Biochemist: The target is a DUF1801 domain-containing protein from Enterococcus, or possibly one domain of it: MTIIANYIRQQPQHQTQLTEIYQAILAVVPQETTEKIAYGMPTFYLNGNLVHFAAAKQHLGFYPTPSAIQRFSKELRPFKTSKGAIQFLPRDSHKLRL

The starting design is a 92-residue minibinder: QHFRFEFSERDFNRAQALFLIALFVLEAVLARLSPKNERARERYRRLRRPASYYVSLLAAILESSGDDTFVFEIDADDDEDFFSFFLRFLRN

Predicted complex (target, then binder):
């Protein structure tokens, strides 16, 4: 059991969604990527901290790199700086219509 | 700087979240790959699409949300293995 898998096991309220996030990241990263805990959060490492994710009580946090934010800055405009949260309404998908 | 994306399980479409996560991870990998590993860098670079492509694909997925199953099959070669896997992952 990896260190991130152990973290997920200890989060029963979010375990399914954390597992999906974990597996989505694993599908993209190269084989030399390692796992660790940094800042109290599950972290993928590849020549430095790659991404972090964590469970909060009512939300899941994801912390991408600055270069990813910069590349998608136009598409992220509805989400940037809005109180630090991304809101996606379940039946409302037009947030990404530009 | 740190940007933080927070999602409520109730307020966030599963496919939308996983798709965004995969896009951001792809960019992070490109930023972290060793300059000496040119074959890996080129492979990941070829998986990259213009941002408008991903926005259009995500919008199409979101507009087809509901009871209908959105199936998007690509007979991918090695250069599209990530994209094919991600689409299969969304079907679950």
């Amino acid at each position: 059991m990896t260190i991130i898998a152990n973290y997920i096991r200890q989060q029963p309220q979010h375990q399914t969604q954390l597992t999906e996030i974990y597996q989505a990241i694993l599908a993209v990263v190269p084989q030399e990527t390692t796992e660790k805990i940094a800042y109290g959060m599950p972290t993928f490492y590849l020549n430095g901290n790659l991404v972090h994710f964590a469970a909060a009580k009512q939300h899941l946090g994801f912390y991408p790199t600055p270069s990813a934010i910069q590349r998608f800055s136009k598409e992220l405009r509805p989400f940037k700086t809005s109180k630090g949260a991304i809101q996606f309404l379940p039946r409302d998908s037009h947030k990404l219509r530009l | 700087q740190h940007f933080r994306f927070e999602f409520s399980e109730r307020d966030f479409n599963r496919a939308q979240a996983l798709f965004l996560i995969a896009l951001f991870v792809l960019e992070a990998v490109l930023a972290r790959l060793s300059p000496k590993n040119e074959r890996a860098r080129e492979r990941y670079r070829r998986l990259r699409r213009p941002a408008s492509y991903y926005v259009s694909l995500l919008a199409a997925i979101l507009e087809s949300s509901g009871d209908d199953t959105f199936v998007f099959e690509i007979d991918a070669d090695d250069d599209e293995d990530f994209f094919s896997f991600f689409l299969r992952f969304l079907r679950n």

Where does it sit?

Structural biologist: Its first helix lies across a largely hydrophobic target surface that includes I25, V28, L50, F62 and F72, with charged residues such as R71 and E75 alongside. Its other two helices and first strand also make contact. Every structure and binding effect here is a prediction from modelled interfaces, not a measurement.

Biochemist: Each step mutates the running best. What does Y44L do, in the binder's second helix?

Structural biologist: It scores below the starting design. The tyrosine hydrogen-bonds to the backbone of target V28 and rests against P30. Leucine, shorter and without a hydroxyl, keeps neither contact, and the pose shifts. We keep tyrosine.

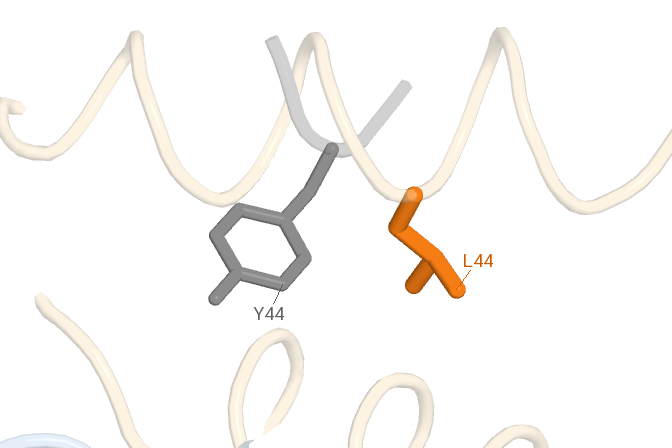
Y44L, with the old binder overlaid on the new pose, the old side chain gray and the new one orange; no target residue is near enough to be drawn in blue. Dashes in these pictures mark polar contacts in a single prediction; some don't hold up in repeat predictions, and the text doesn't count them.

Biochemist: And A22G, in the first helix?

Structural biologist: It is predicted to be deleterious, so alanine stays. Both residues only graze target V28, but the pose moves and the binder's first strand loses contacts with target F62, Y63 and I69. Glycine's flexibility may loosen the helix.

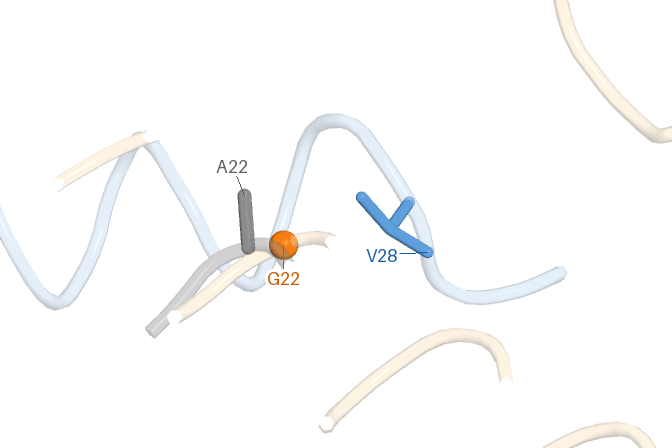
A22G beside target V28.

Biochemist: What about R32N, at the end of that helix?

Structural biologist: That comes out ahead in the prediction and becomes the running best. Arginine lies along target L46, G48 and L50, hydrogen-bonding with N47 and N49. Asparagine gives up G48 but adds a hydrogen bond to the backbone of L46, so a short amide seems to suit this loop's backbone. The binder also resettles, losing those same first-strand contacts while its L20, I21 and F24 gain hydrophobic ones.

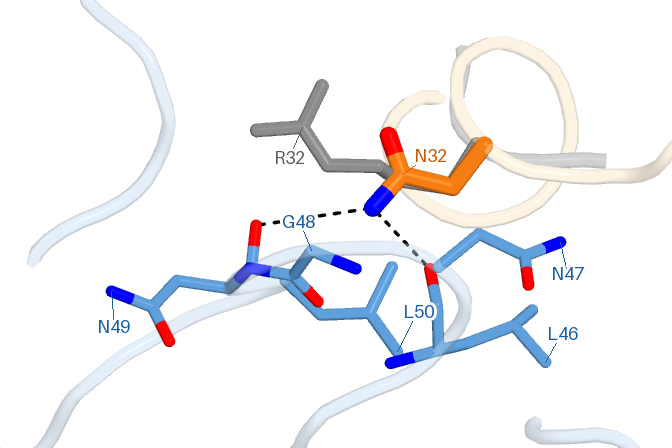
R32N with target L46, N47, G48, N49 and L50.

Biochemist: Next is V25A/V55Y/R91K, one mutation in each helix.

Structural biologist: The combination is predicted to be neutral and is not adopted. Alanine at 25 retains target I25 and V28 but no longer reaches V51 or F62. Tyrosine at 55 keeps the contact with target E75 and adds a hydrogen bond to its backbone, while lysine at 91 loses a marginal touch on target A27. Gains and losses may cancel, but this step cannot separate them.

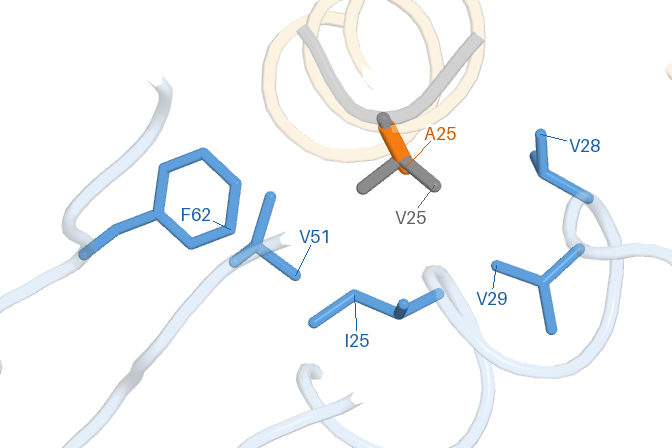
V25A among target I25, V28, V29, V51 and F62.

Biochemist: How does F24L fare, in the middle of the first helix?

Structural biologist: It scores level with the running best, which keeps phenylalanine. The ring sits among target F62, P64, A68, I69, F72, L76 and I86. Leucine holds all of these except I69 and I86, suggesting that the pocket needs hydrophobic bulk more than an aromatic ring.

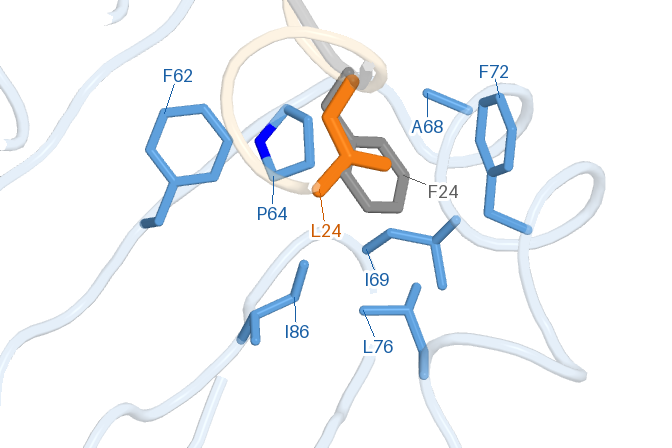
F24L with target F62, P64, A68, I69, F72, L76 and I86.

Biochemist: And F86L, in the third helix?

Structural biologist: The prediction is essentially unchanged, and F86 stays. Phenylalanine leans on target A24, whereas leucine makes no lasting contact. That small patch of packing appears dispensable.

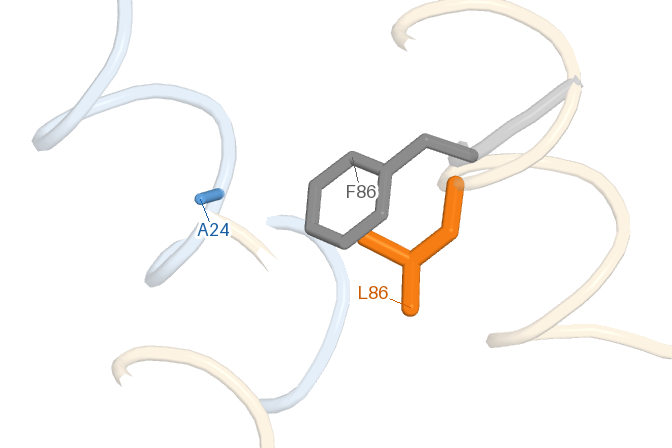
F86L near target A24.

Biochemist: What happens with Y44R/V55L/S56I, all in the second helix?

Structural biologist: That design is far less likely to bind, by the model, and is discarded. Beforehand, Y44 packs and hydrogen-bonds at target V28, V55 meets target E75, and S56 just brushes it. Afterwards there is no reliable pose from which to read contacts. Losing the tyrosine is a plausible cause, given Y44L, but the other mutations could contribute.

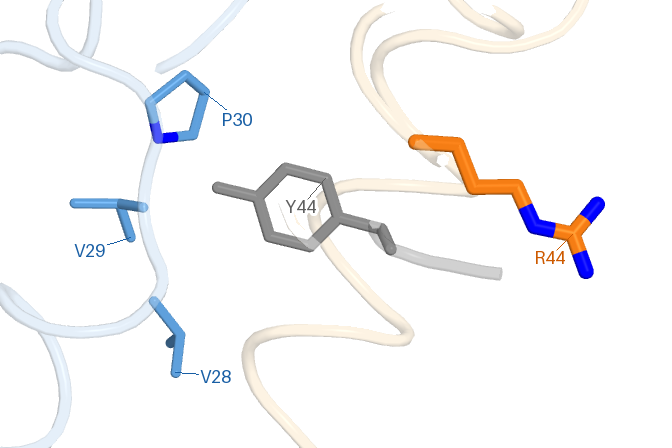
Y44R with target V28, V29 and P30.

Biochemist: Then L18I, early in the first helix?

Structural biologist: It scores far below the running best, so leucine stays. Both side chains lie against target E20, and the local contacts do not explain the drop. The pose shifts, costing binder N32 its packing on target L46 and Y44 its packing on target V28. Isoleucine branches close to the backbone, which may fit this helix poorly.

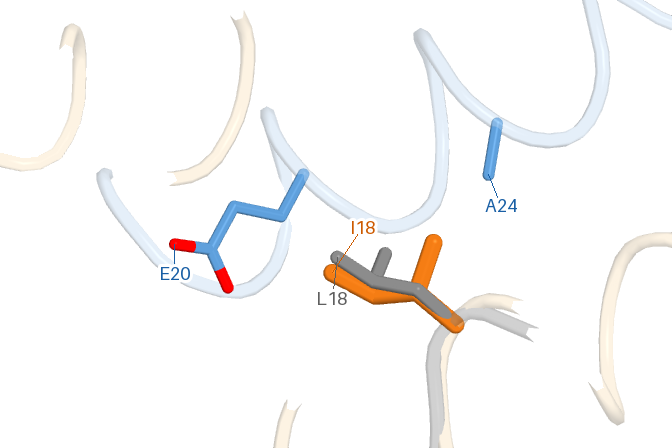
L18I alongside target E20 and A24.

Biochemist: What of L26G/L33Y/N37R, in the first helix and the loop after it?

Structural biologist: The set comes out behind in the prediction and is dropped. Tyrosine at 33 keeps leucine's contact with target L46, adds P30 and hydrogen-bonds to target E32. Arginine at 37 loses asparagine's faint contact with that glutamate, and position 26 skims target V28 as before. A glycine within the helix might outweigh the added contacts, though no mutation is isolated here.

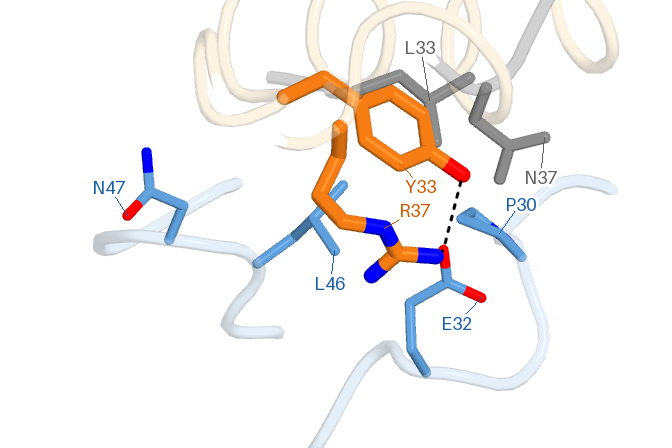
L33Y and N37R with target P30, E32, L46 and N47.

Biochemist: And A60D, in the second helix?

Structural biologist: It is predicted to be beneficial and joins R32N in the running best. Alanine has no consistent partner, while aspartate comes just within reach of target K74. Attraction between opposite charges is a reasonable guess, although so light a contact is thin evidence.

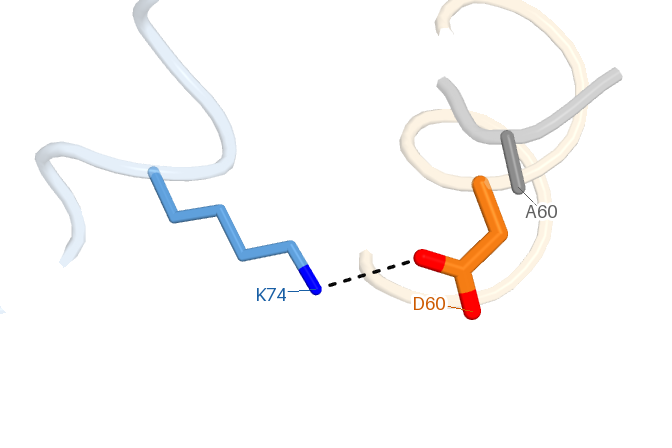
A60D near target K74.

Biochemist: Back in the first helix, what does E27T do?

Structural biologist: It falls far behind in the prediction. The glutamate forms a salt bridge with target R71 and packs against F72. Threonine retains F72 but cannot supply the charge, and the binder shifts, weakening its packing at target V28, L46 and F79. The salt bridge probably helps position the helix, so we keep E27.

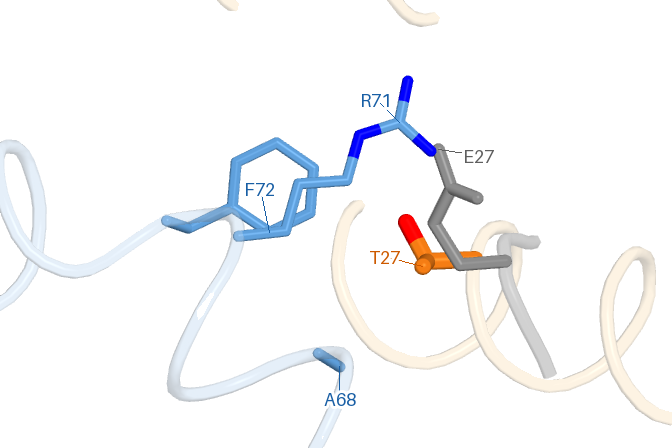
E27T with target A68, R71 and F72.

Biochemist: And E27K at the same position?

Structural biologist: It too scores far below the running best and is rejected. The model cannot place this binder with any certainty. Lysine would put a positive charge where glutamate pairs with target R71. Together, the two substitutions suggest that the negative charge matters.

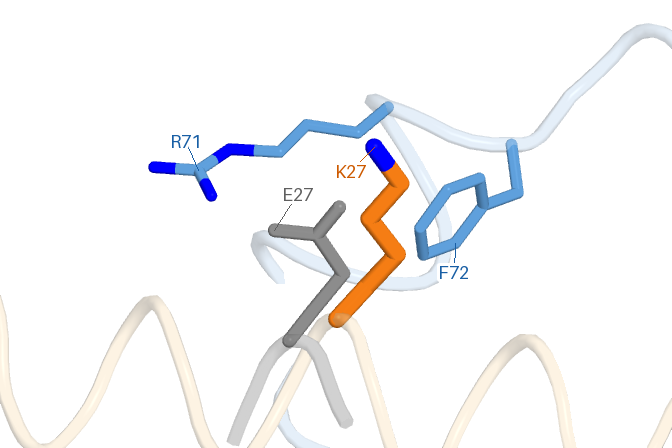
E27K with target R71 and F72.

Biochemist: What about A22Y?

Structural biologist: By the model, it is less likely to bind. Tyrosine packs against target A24 and V28, where alanine hardly makes contact, but binder Q16, N32 and Y44 lose their packing on target F79, L46 and V28, respectively. Since glycine also scores lower, this position seems to prefer a small, helix-friendly residue. Alanine stays.

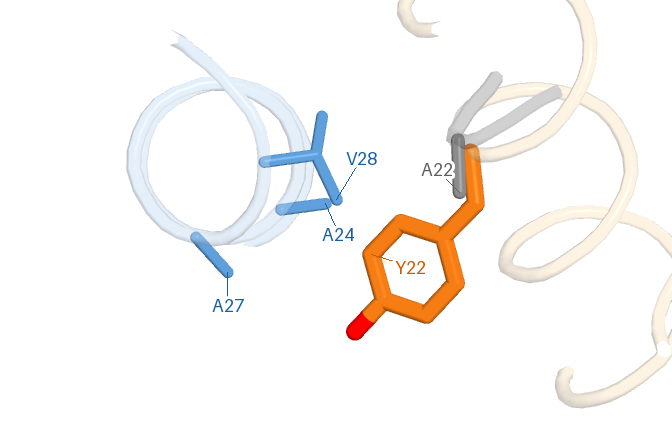
A22Y against target A24, A27 and V28.

Biochemist: How about A59L, in the second helix?

Structural biologist: It is predicted to be deleterious and is not kept. Alanine only brushes target E75, while leucine reaches P78 and F79. However, the pose shifts, binder L62 loses target P78, and N32 and Y44 again lose packing. The extra bulk may displace better contacts than it makes.

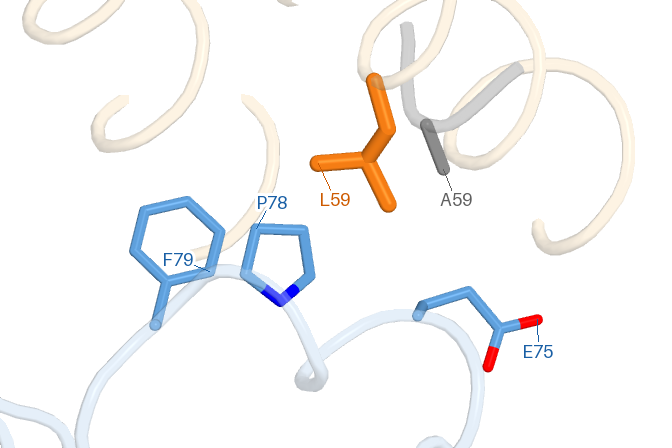
A59L with target E75, P78 and F79.

Biochemist: And Q16G/E27T/A31E, all in the first helix?

Structural biologist: That comes out far behind in the prediction, leaving the running best unchanged. Glycine loses glutamine's contact with target F79. Threonine touches target A68 and F72 but forfeits the R71 salt bridge. Glutamate at 31 hydrogen-bonds to target T65 and S67, where alanine had no regular partner. E27T alone causes a large drop, so it could account for this one and mask the other effects.

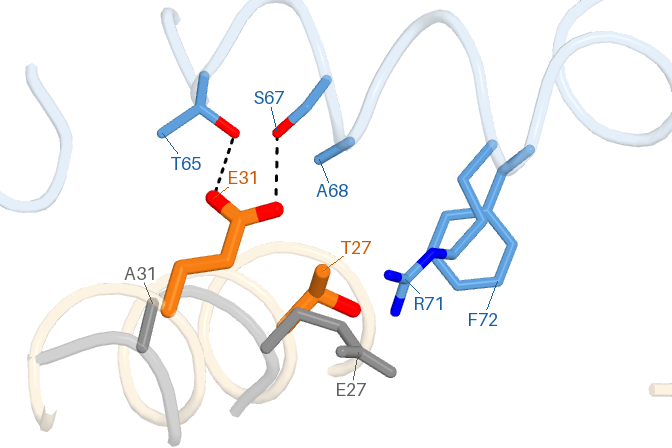
E27T and A31E with target T65, S67, A68, R71 and F72.

Biochemist: What does L26A/A31E/A40R do, across the first two helices?

Structural biologist: It scores above the running best and takes its place. Glutamate at 31 again hydrogen-bonds to the hydroxyl-bearing target residues T65 and S67, now with binder E27 intact. Arginine at 40 reaches where alanine did not, lying against target P30 and forming a salt bridge with target E32. Position 26 remains at the fringe of target V28. The new polar pairings plausibly explain the gain, but no single mutation can take the credit.

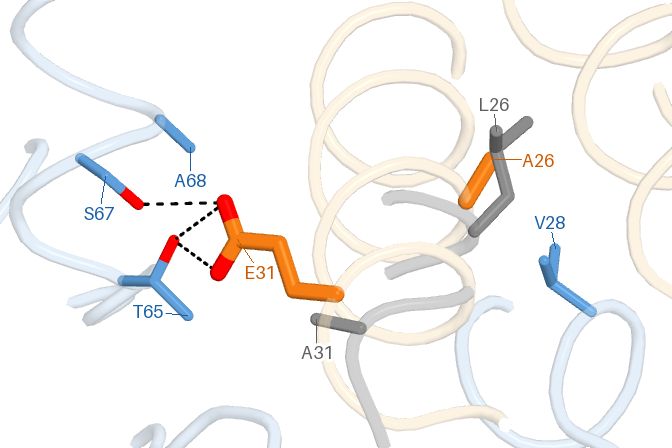
A31E and L26A with target V28, T65, S67 and A68.

Biochemist: Which design is best overall?

Structural biologist: That one, carrying L26A/A31E/R32N/A40R/A60D. It scores far above the start, with a confidently predicted interface in which binder D60 and E63 both form salt bridges with target R77. Its sequence is: QHFRFEFSERDFNRAQALFLIALFVAEAVLENLSPKNERRRERYRRLRRPASYYVSLLADILESSGDDTFVFEIDADDDEDFFSFFLRFLRN

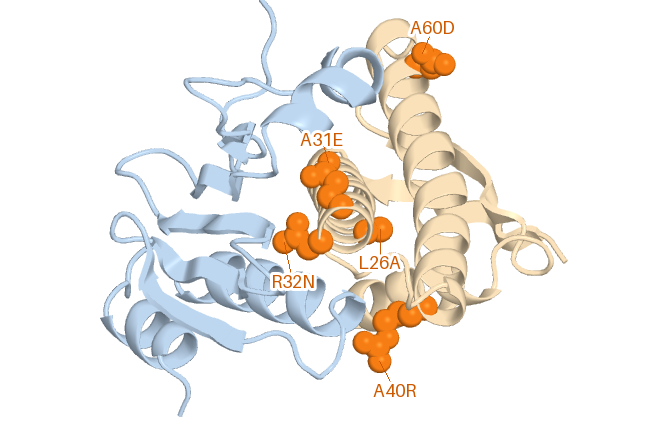
The final complex, with the target pale blue, the binder pale orange and the side chains that differ from the start shown as orange spheres.

Biochemist: So what does this target want from a binder?

Structural biologist: The predictions favor a hydrophobic helix face, with binder L20, I21, F24, V25 and V29 covering the surface around target I25, L50, F62 and F88. Position 24 accepts leucine as well as phenylalanine, and binder F85 and F89 add packing around target A24 and A27.

Around that core, they favor matched polar partners: glutamate at 27 for target R71, asparagine at 32 for the backbone of the target's L46 to N49 loop, tyrosine at 44 for the backbone of V28, and aspartate at 60 near target K74 and R77. Glutamate at 31 and arginine at 40 are supported as a set with alanine at 26.

They disfavor removing or reversing the charge at 27, replacing Y44, isoleucine at 18, glycine or tyrosine at 22, and leucine at 59. In these models, a larger side chain that adds local contacts can still score lower when contacts elsewhere are lost.